# Reshaping an antibody interface against tail protein X

The target is tail protein X from Pseudomonadota, and the binder is an antibody Fv with a heavy chain (HC) and a light chain (LC). Every complex here is a computer model, and every binding outcome is a prediction drawn from such models, with nothing measured.

Target: MTKRDPINYRVRNGERLDQIIYRHYDIKSDELSDILEFIYVSNPHLAAIKQPFKTPLTIFLPSLPELVKSQGVNLWD

Starting design: VH: DVQLQESGPGLVKPSQSLSLTCTVTGYFSPSNYLWNWIRQFPGNKLEWMGYILNSRLFAYNPSLKSRISITRDTSKNQFFLQLNSVTTEDTATYYCAIRRRASEYWGQGTLVTVSA VL: DIVLTQSPTIMSVSPGEKVTLTCSASSSIIPFQLYWYQQKPGSSPKVWIYSTSNLASGVPARFSGSGSGTSYSLTISSMEAEDAASYFCLQMYTPPFTFGGGTKLELK

Predicted complex (target, then binder):
Amino acid sequence: MTKRDPINYRVRNGERLDQIIYRHYDIKSDELSDILEFIYVSNPHLAAIKQPFKTPLTIFLPSLPELVKSQGVNLWD
Amino acid sequence: DVQLQESGPGLVKPSQSLSLTCTVTGYFSPSNYLWNWIRQFPGNKLEWMGYILNSRLFAYNPSLKSRISITRDTSKNQFFLQLNSVTTEDTATYYCAIRRRASEYWGQGTLVTVSA
Amino acid sequence: DIVLTQSPTIMSVSPGEKVTLTCSASSSIIPFQLYWYQQKPGSSPKVWIYSTSNLASGVPARFSGSGSGTSYSLTISSMEAEDAASYFCLQMYTPPFTFGGGTKLELK
């Protein structure tokens, strides 16, 4: 999986953002936190929206930036 | 509550490196902010240079990729720009900016002039 | 790279007039990723409208934003002196993130 095109995703009622991310991007669990924050930066309107999501809601799923692979350390900051 | 301040030399000679520091103060958790450098040329054109997020996610403008490095020091709430092999075309006001969700903070900017 | 075109470079309007600033993208973008910034001389840019239509904190209600696809606009329903500034659009849809060239809005 070298690249995902950006899409405008229509959320289904009851979905959570982590479910959408795992399904769309095929990422590892230790990458989820960074990708979540990138999605929030890419979707400022989500800051005020509770999960699980209610319809109608559309979110932008960007192409992912470059990731530096962790050497087994999963520390915040 | 959150303030950003750019610092570094205001004059750099061609072919040398430009090094800037952004210092963040106030009540601030350094995780989960997108840390950007942006520059504004004479004539007001703005250019996004690159970002870093959580020391793991980064992107550089392809026009700068061979010359740019963005790093951070979380122990001092500092984040750095290095731009190598500068020319007079790199003369600009340089801003640091941080962003998390709907919150966005910019520094005041620092003018860097590249001149012989 | 997505090019954002803002024309004209300078626009002069009288107090009370409706103002529409435009931002045209070279290819279709997602409205969530279109931002507007206001910049006054001597100051850094400030986010003014995020995600096409949401006003940033402290922005007067006379401002609004709209658009989709390749065409976006910022509207001031009634021009006031404090609105004189440069306005830039930004796309964060796909890297490299790019700004429009800006429109300087002047009071007549």
């Amino acid at each position: 999986m070298t690249k995902r095109d950006p899409i405008n995703y229509r959320v289904r009622n009851g979905e959570r953002l982590d479910q959408i991310i795992y399904r769309h991007y095929d990422i590892k669990s230790d990458e989820l936190s960074d990708i979540l924050e990138f999605i929030y930066v890419s979707n400022p309107h989500l800051a005020a929206i509770k999960q699980p999501f209610k319809t109608p809601l559309t979110i932008f799923l960007p192409s992912l930036p470059e990731l530096v692979k962790s050497q087994g350390v999963n520390l915040w900051d | 509550d959150v303030q950003l301040q750019e610092s570094g030399p205001g004059l750099v000679k061609p072919s040398q490196s430009l090094s800037l520091t952004c210092t963040v103060t106030g009540y601030f958790s350094p995780s989960n902010y997108l840390w950007n450098w942006i520059r504004q040329f004479p004539g007001n054109k703005l250019e996004w240079m690159g970002y870093i997020l959580n020391s793991r996610l980064f992107a550089y403008n392809p026009s700068l990729k061979s010359r740019i490095s963005i790093t951070r020091d979380t122990s001092k709430n500092q984040f750095f720009l290095q731009l190598n092999s500068v020319t007079t075309e790199d003369t600009a006001t340089y801003y640091c900016a941080i962003r998390r969700r709907a919150s966005e903070y910019w520094g005041q900017g620092t003018l860097v002039t590249v001149s012989a | 790279d997505i090019v954002l075109t803002q024309s004209p470079t300078i626009m002069s309007v009288s107090p009370g007039e409706k103002v529409t600033l435009t931002c045209s993208a070279s290819s279709s973008i997602i409205p969530f990723q279109l931002y507007w910034y206001q910049q006054k001389p001597g100051s850094s840019p400030k986010v003014w409208i995020y995600s096409t239509s949401n006003l940033a904190s402290g922005v007067p209600a006379r401002f609004s934003g709209s658009g989709s696809g390749t065409s976006y606009s910022l509207t001031i329903s009634s021009m006031e002196a404090e609105d004189a500034a440069s306005y830039f659009c930004l796309q964060m849809y796909t890297p490299p993130f790019t700004f429009g060239g800006g429109t300087k809005l002047e009071l007549k």

Numbering runs sequentially along each chain, and residues without an HC or LC label belong to the target.

The heavy chain starts against a helical face, with HC Leu34 on Val41, HC Tyr51 and HC Leu53 on Phe38, and HC Arg101 salt-bridged to Glu37. CDR-H2 also follows the loop from Pro65 to Val68. On the light chain, LC Ile30 and LC Tyr93 meet the strand residue Phe60, while LC Phe32 lies against His45, Thr58 and Ile59.

Each mutant is built on the best design so far, called the baseline, and compared with it.

## CDR-H3 beside the helix

HC R99G removes an arginine that only grazes Val41. Next to the baseline, this mutant is predicted to bind better, and it becomes the new baseline. The glycine makes no steady contact, but HC Asn54 gains a hydrogen bond to Glu37. Shedding a bulky, underused side chain may let the loops settle.

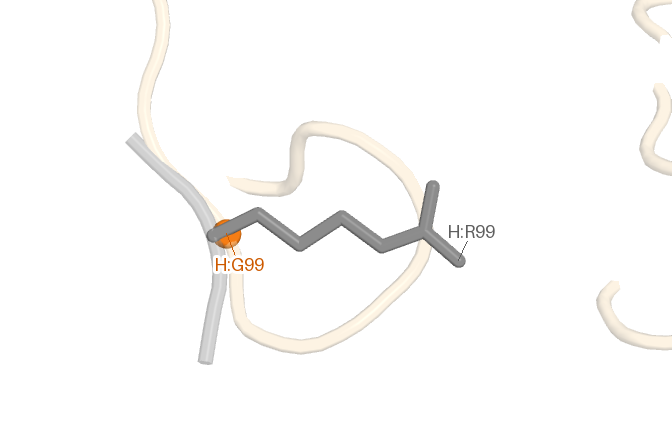
HC R99G, with the old binder overlaid on the new pose, the old side chain gray and the new residue orange; target residues, blue in these close-ups, are too distant to appear. These views use one predicted model apiece and draw its polar contacts as dashes; a bond that most other predictions lack is treated as absent in the text.

## CDR-H2 and its neighbors

HC F58Y adds a hydroxyl to a ring that rests on Glu66 and Val68, at a position that bonds backbone to backbone with Glu66. Predicted binding is flat, so the baseline stands. Tyrosine keeps these contacts, and its hydroxyl apparently adds little.

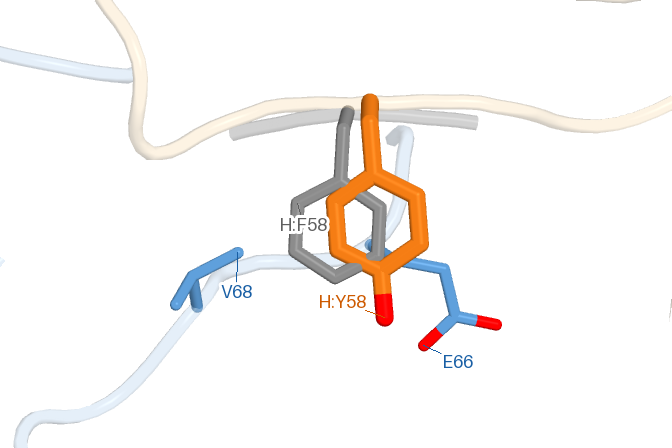
HC F58Y with target Glu66 and Val68.

HC S55R replaces a serine that brushes Val68. Modeled affinity holds level, and the serine stays. The arginine finds no lasting partner, which probably leaves its charge little to do.

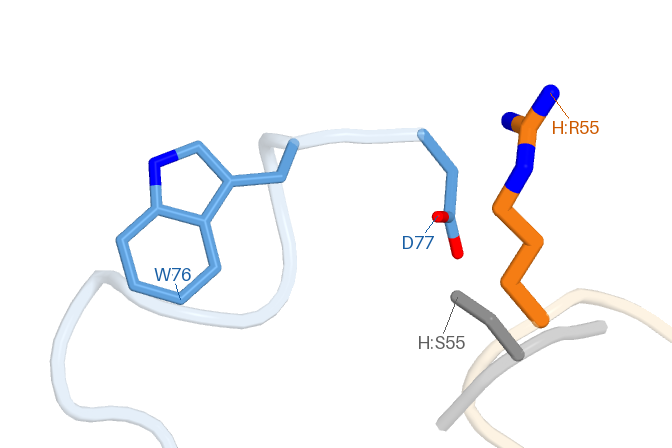
HC S55R with target Trp76 and Asp77.

HC L34I/R56Q alters the CDR-H1 leucine on Val41 and the arginine that salt-bridges Asp34 and hydrogen-bonds to the Val68 backbone. This mutant is predicted to bind worse than the baseline and is dropped. It has no reliable pose. Glutamine cannot form a salt bridge, though isoleucine's different branching could also be responsible.

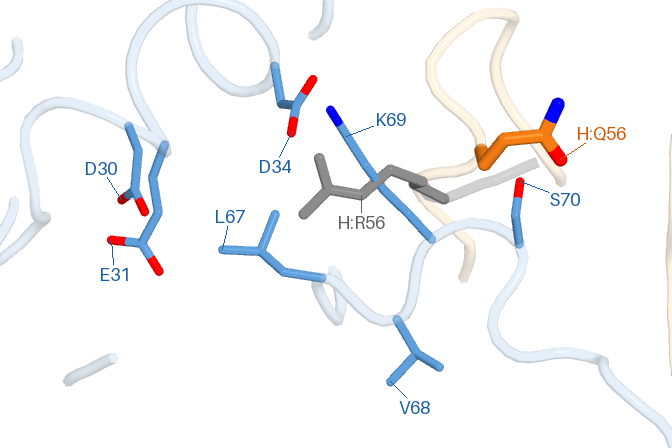
HC R56Q with nearby target residues, including Asp34 and Val68.

HC L34D/L53F/L57Y/R100H changes the leucines on Val41, on Glu37 and Phe38, and on Asp34, Phe38, Pro65 and Leu67, respectively, plus an arginine skimming Val41 and Ser42. Predicted binding falls sharply, and the model cannot place the binder with confidence. A charge beside Val41 and larger rings near Phe38 are both plausible causes. The baseline stays.

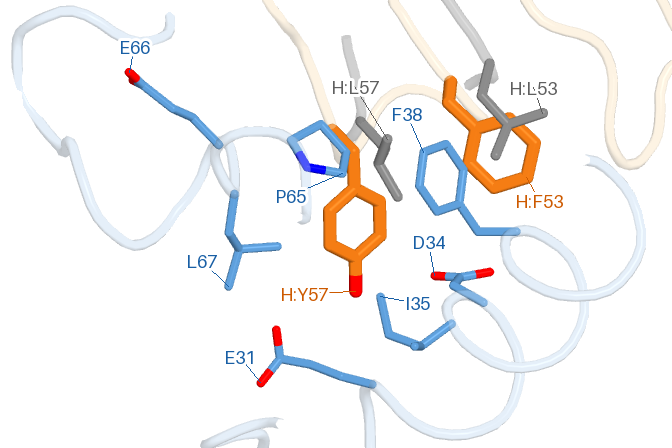
HC L57Y/L53F with target residues including Asp34, Phe38, Pro65 and Leu67.

HC R56L/L57Y/F58Y/R101K rewrites the stretch that holds Asp34 and Pro65 through Val68, along with an arginine now resting on Pro44. Computed affinity is far worse, so this set is discarded too. The pose is uncertain. Since HC F58Y was neutral alone, suspicion falls mainly on the missing salt bridge and the larger residue at HC 57.

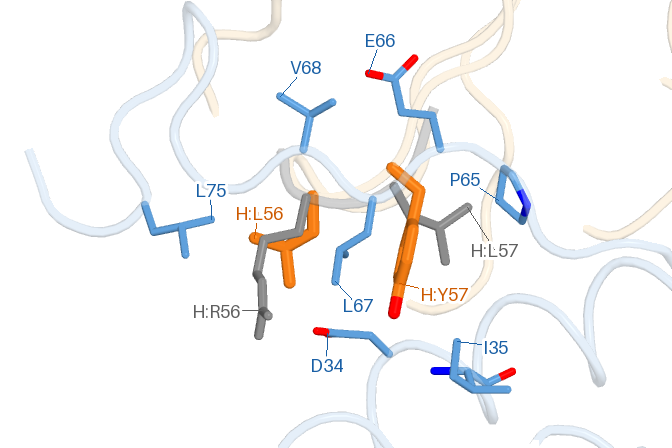
HC L57Y/R56L with target residues including Asp34, Pro65, Leu67 and Val68.

## The first loops of both chains

HC S31G/R101A with LC F32L/M92A shrinks four side chains. HC Arg101 sits on Pro44, while HC Ser31 just reaches Glu37, LC Phe32 skims Ser42 and His45, and LC Met92 grazes Phe60. The mutant is expected to bind as well as the baseline, which is retained. HC Ala101 still meets Pro44, suggesting that the arginine's charge is dispensable here.

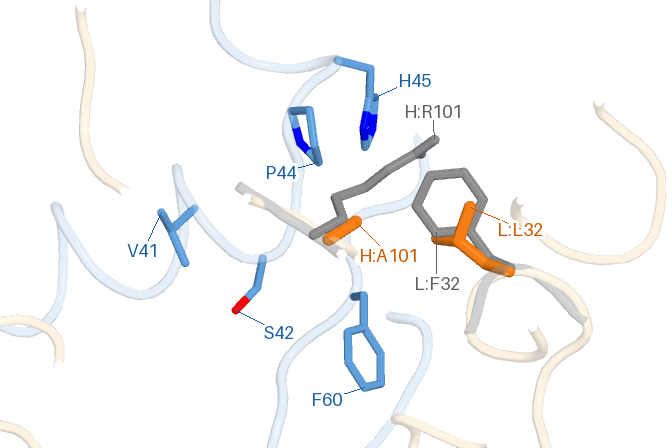
HC R101A and LC F32L with target Val41, Ser42, Pro44, His45 and Phe60.

HC Y33F/L53I makes conservative swaps at a tyrosine brushing Val41 and the leucine on Glu37 and Phe38. Predicted binding is level, and neither is kept. Both replacements reach the same partners, so similar shapes seem tolerated.

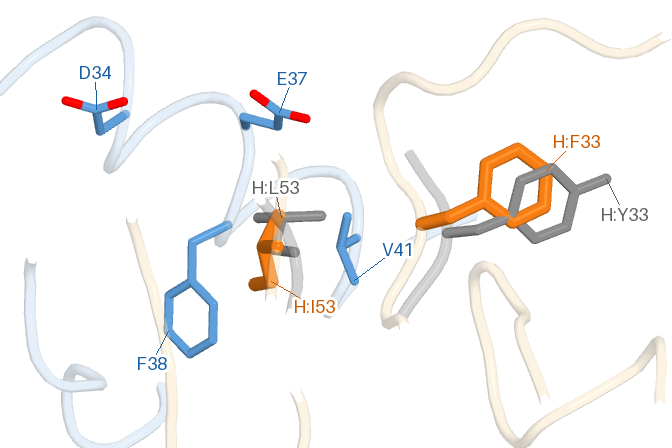
HC L53I/Y33F with target Asp34, Glu37, Phe38 and Val41.

LC I30Y puts a ring in place of the isoleucine against Asn8 and Phe60. Modeled affinity is about unchanged, as is the baseline. Tyrosine exchanges Phe60 for Ile7, apparently an even trade.

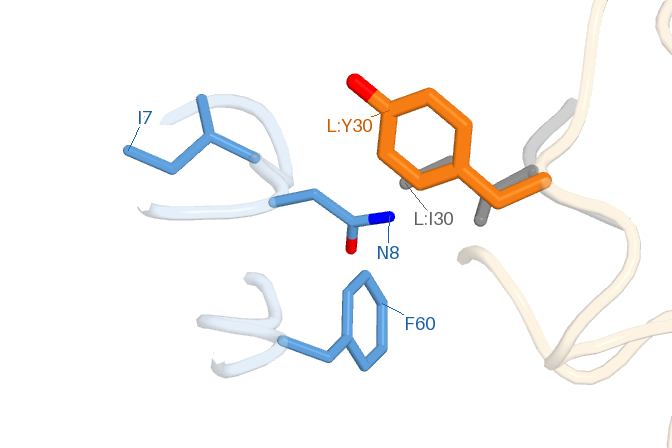
LC I30Y with target Ile7, Asn8 and Phe60.

HC L34F/Y51R/N54Q with LC F32W enlarges the leucine on Val41, replaces the tyrosine on Phe38 and Pro65, lengthens the asparagine bonded to Asp34 and Glu37, and expands the ring near Ser42 and His45. The mutant is predicted to bind far worse than the baseline and is set aside. No dependable pose emerges. Crowding or a charge on the nonpolar patch could explain it, but the mutations cannot be separated.

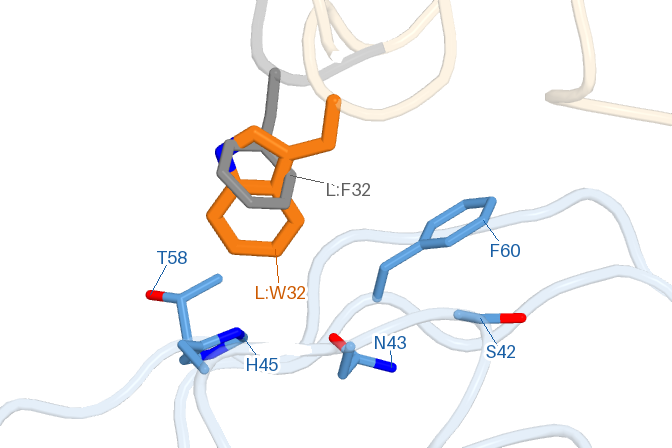
LC F32W with target residues including Ser42, His45 and Phe60.

LC I30S/F32L trims the isoleucine on Asn8 and Phe60 and the same lightly engaged ring. Predicted binding goes up, making this the baseline. LC Ser30 and LC Gln33 now hydrogen-bond to Asn8, LC Leu32 leans against it, and HC Arg100 settles on Val41 and Pro44. Smaller side chains probably let CDR-L1 satisfy the polar amide of Asn8.

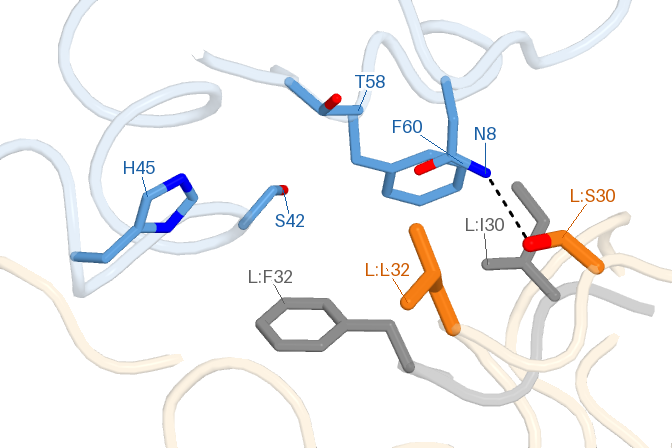
LC I30S/F32L with target residues including Asn8, Ser42 and Phe60.

## Around Val41 and Phe60

HC Y33L removes the ring that brushes Val41. Computed affinity worsens, so the tyrosine stays. Leucine touches Val41 just as lightly, but HC Tyr51 loses Phe38 and HC Arg100 loses Val41, while HC Arg101 gains Ser42 and Phe60. These mixed shifts offer no clear explanation.

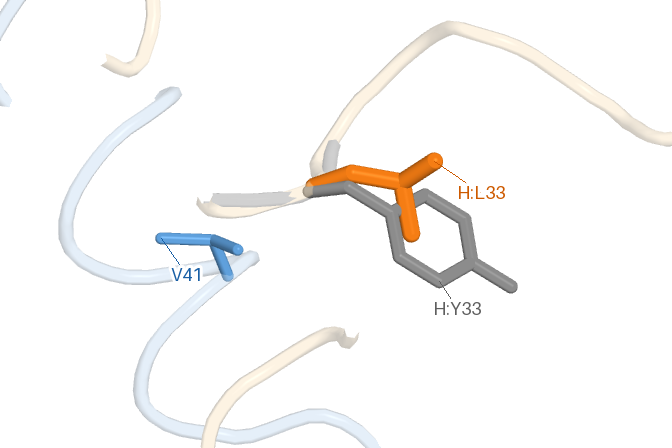
HC Y33L with target Val41.

HC S31G/N32G/R101L with LC I29V changes two CDR-H1 residues at the fringe of Glu37, the arginine on Ser42 and Pro44, and a light-chain isoleucine with no steady contact. This mutant is predicted to bind better than the baseline and replaces it. HC Leu101 lands on Phe60, and HC Leu57 rests against Phe38. Leucine suits an aromatic neighbor, although the glycines may also help by making room near the helix.

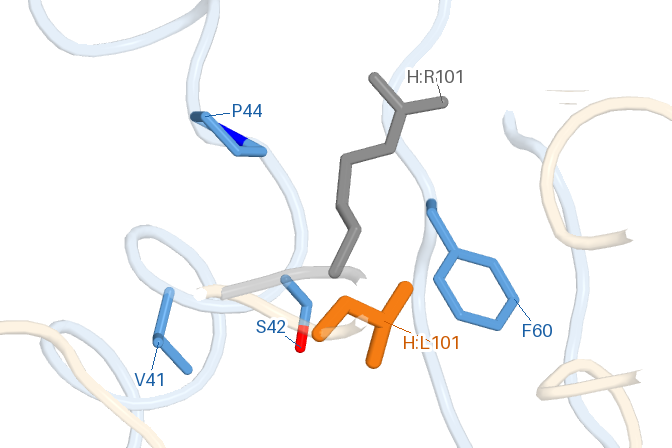
HC R101L with target Val41, Ser42, Pro44 and Phe60.

HC G32L/A59I/L101F with LC Q33L adds nonpolar bulk at the glycine near Glu37 and Val41, the alanine on Pro65, the leucine on Phe60, and the glutamine that bonds to Asn8 and touches Phe60. Predicted binding drops steeply, and the set is rejected. The binder shifts, taking HC Phe101 and LC Leu33 to Pro44 and breaking the HC Phe58 backbone bond to Glu66. The new packing likely cannot repay the lost hydrogen bonds.

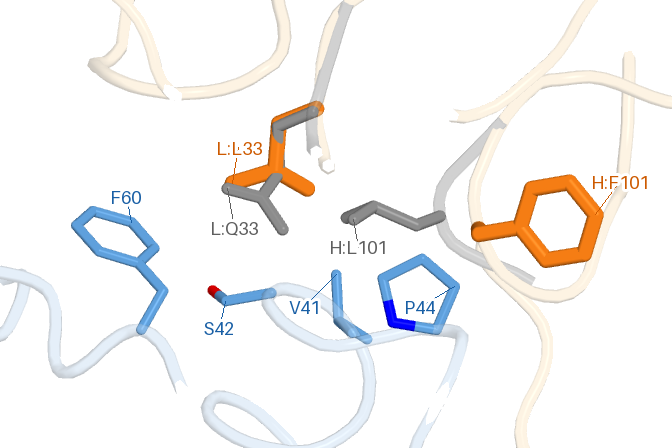
LC Q33L and HC L101F with target Val41, Ser42, Pro44 and Phe60, the old binder overlaid on the new pose.

HC G32V with LC Y93Q changes that glycine again, plus the CDR-L3 tyrosine that lies on Pro6 and Phe60 and bonds to the Pro6 backbone. Modeled affinity is much worse, leaving the baseline in place. There is no trustworthy pose. Valine may crowd the helix, and glutamine lacks the flat ring that suits proline and phenylalanine.

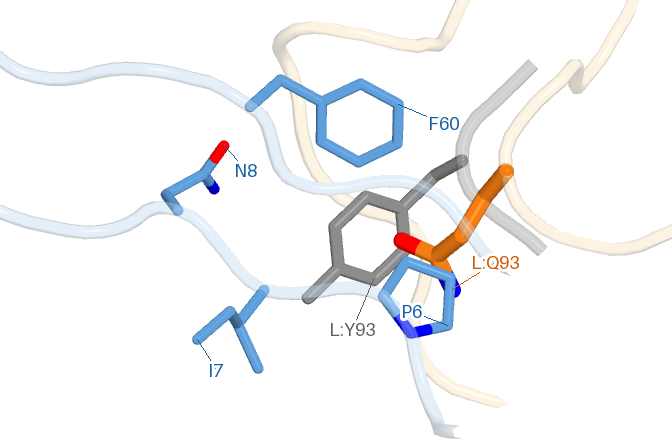
LC Y93Q with target Pro6, Ile7, Asn8 and Phe60.

HC Y33L/A59N/R100G with LC M92V changes the tyrosine near Val41, the alanine on Pro65, the arginine on Val41 and Pro44, and the methionine grazing Phe60. Next to the baseline, predicted binding is better, and all four are kept. The HC Gly32 backbone now bonds to Glu37, HC Leu34 and HC Leu101 reach Phe38, and HC Asn59 stays on Pro65. Removing the arginine may allow a closer approach, though no mutant isolates it. HC Y33L was unfavorable alone on an earlier baseline, so it either depends on context or is outweighed here.

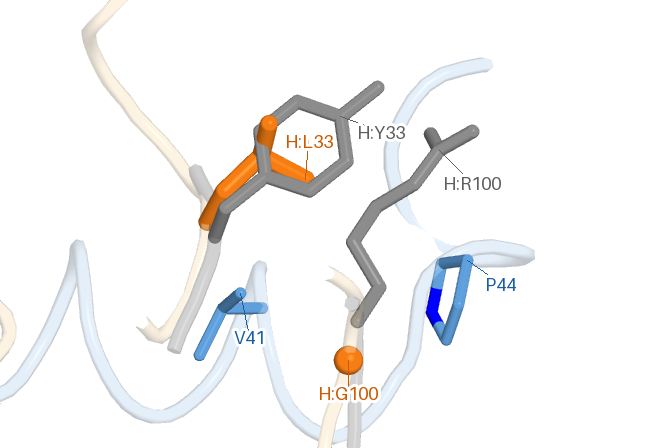
HC R100G/Y33L with target Val41 and Pro44.

HC S103P stiffens a CDR-H3 position with no steady target contact. Predicted binding is flat, and the baseline stands. Proline stays clear of the target too, which probably explains the indifference.

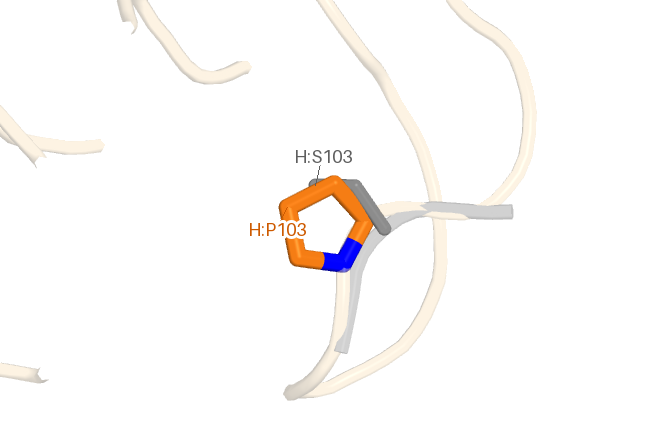
HC S103P, with no target residue near enough to draw.

## What this target wants

The best design carries HC S31G/N32G/Y33L/A59N/R99G/R100G/R101L and LC I29V/I30S/F32L/M92V. It is predicted to bind far better than the start, with a confidently modeled interface.

Final design: VH: DVQLQESGPGLVKPSQSLSLTCTVTGYFSPGGLLWNWIRQFPGNKLEWMGYILNSRLFNYNPSLKSRISITRDTSKNQFFLQLNSVTTEDTATYYCAIGGLASEYWGQGTLVTVSA VL: DIVLTQSPTIMSVSPGEKVTLTCSASSSVSPLQLYWYQQKPGSSPKVWIYSTSNLASGVPARFSGSGSGTSYSLTISSMEAEDAASYFCLQVYTPPFTFGGGTKLELK

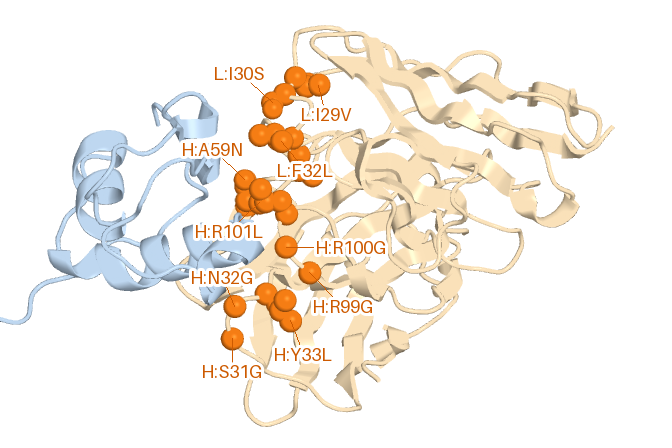
The whole final complex, with the target pale blue, the binder pale orange and side chains that differ from the start as orange spheres.

The predictions favor a nonpolar center around Phe38, built from leucines at HC 34, 53, 57 and 101 and tyrosine at HC 51. HC Leu34 also covers Val41, while HC Leu101 and the ring of LC Tyr93 meet Phe60.

Around that center, they favor matched polar partners: HC Arg56 and HC Asn54 for Asp34, and LC Ser30 and LC Gln33 for Asn8. Backbone bonds join HC 32 to Glu37, HC 56 to Val68 and HC 58 to Glu66, with either phenylalanine or tyrosine serving at HC 58.

The models also prefer glycine or leucine to the arginines of CDR-H3. They disfavor mutants that add bulk at HC 32 or 57, replace HC Leu34, HC Arg56 or LC Tyr93, or strip the polar group from LC 33. Those warnings all come from combined mutations, so they mark likely risks whose individual costs are unknown.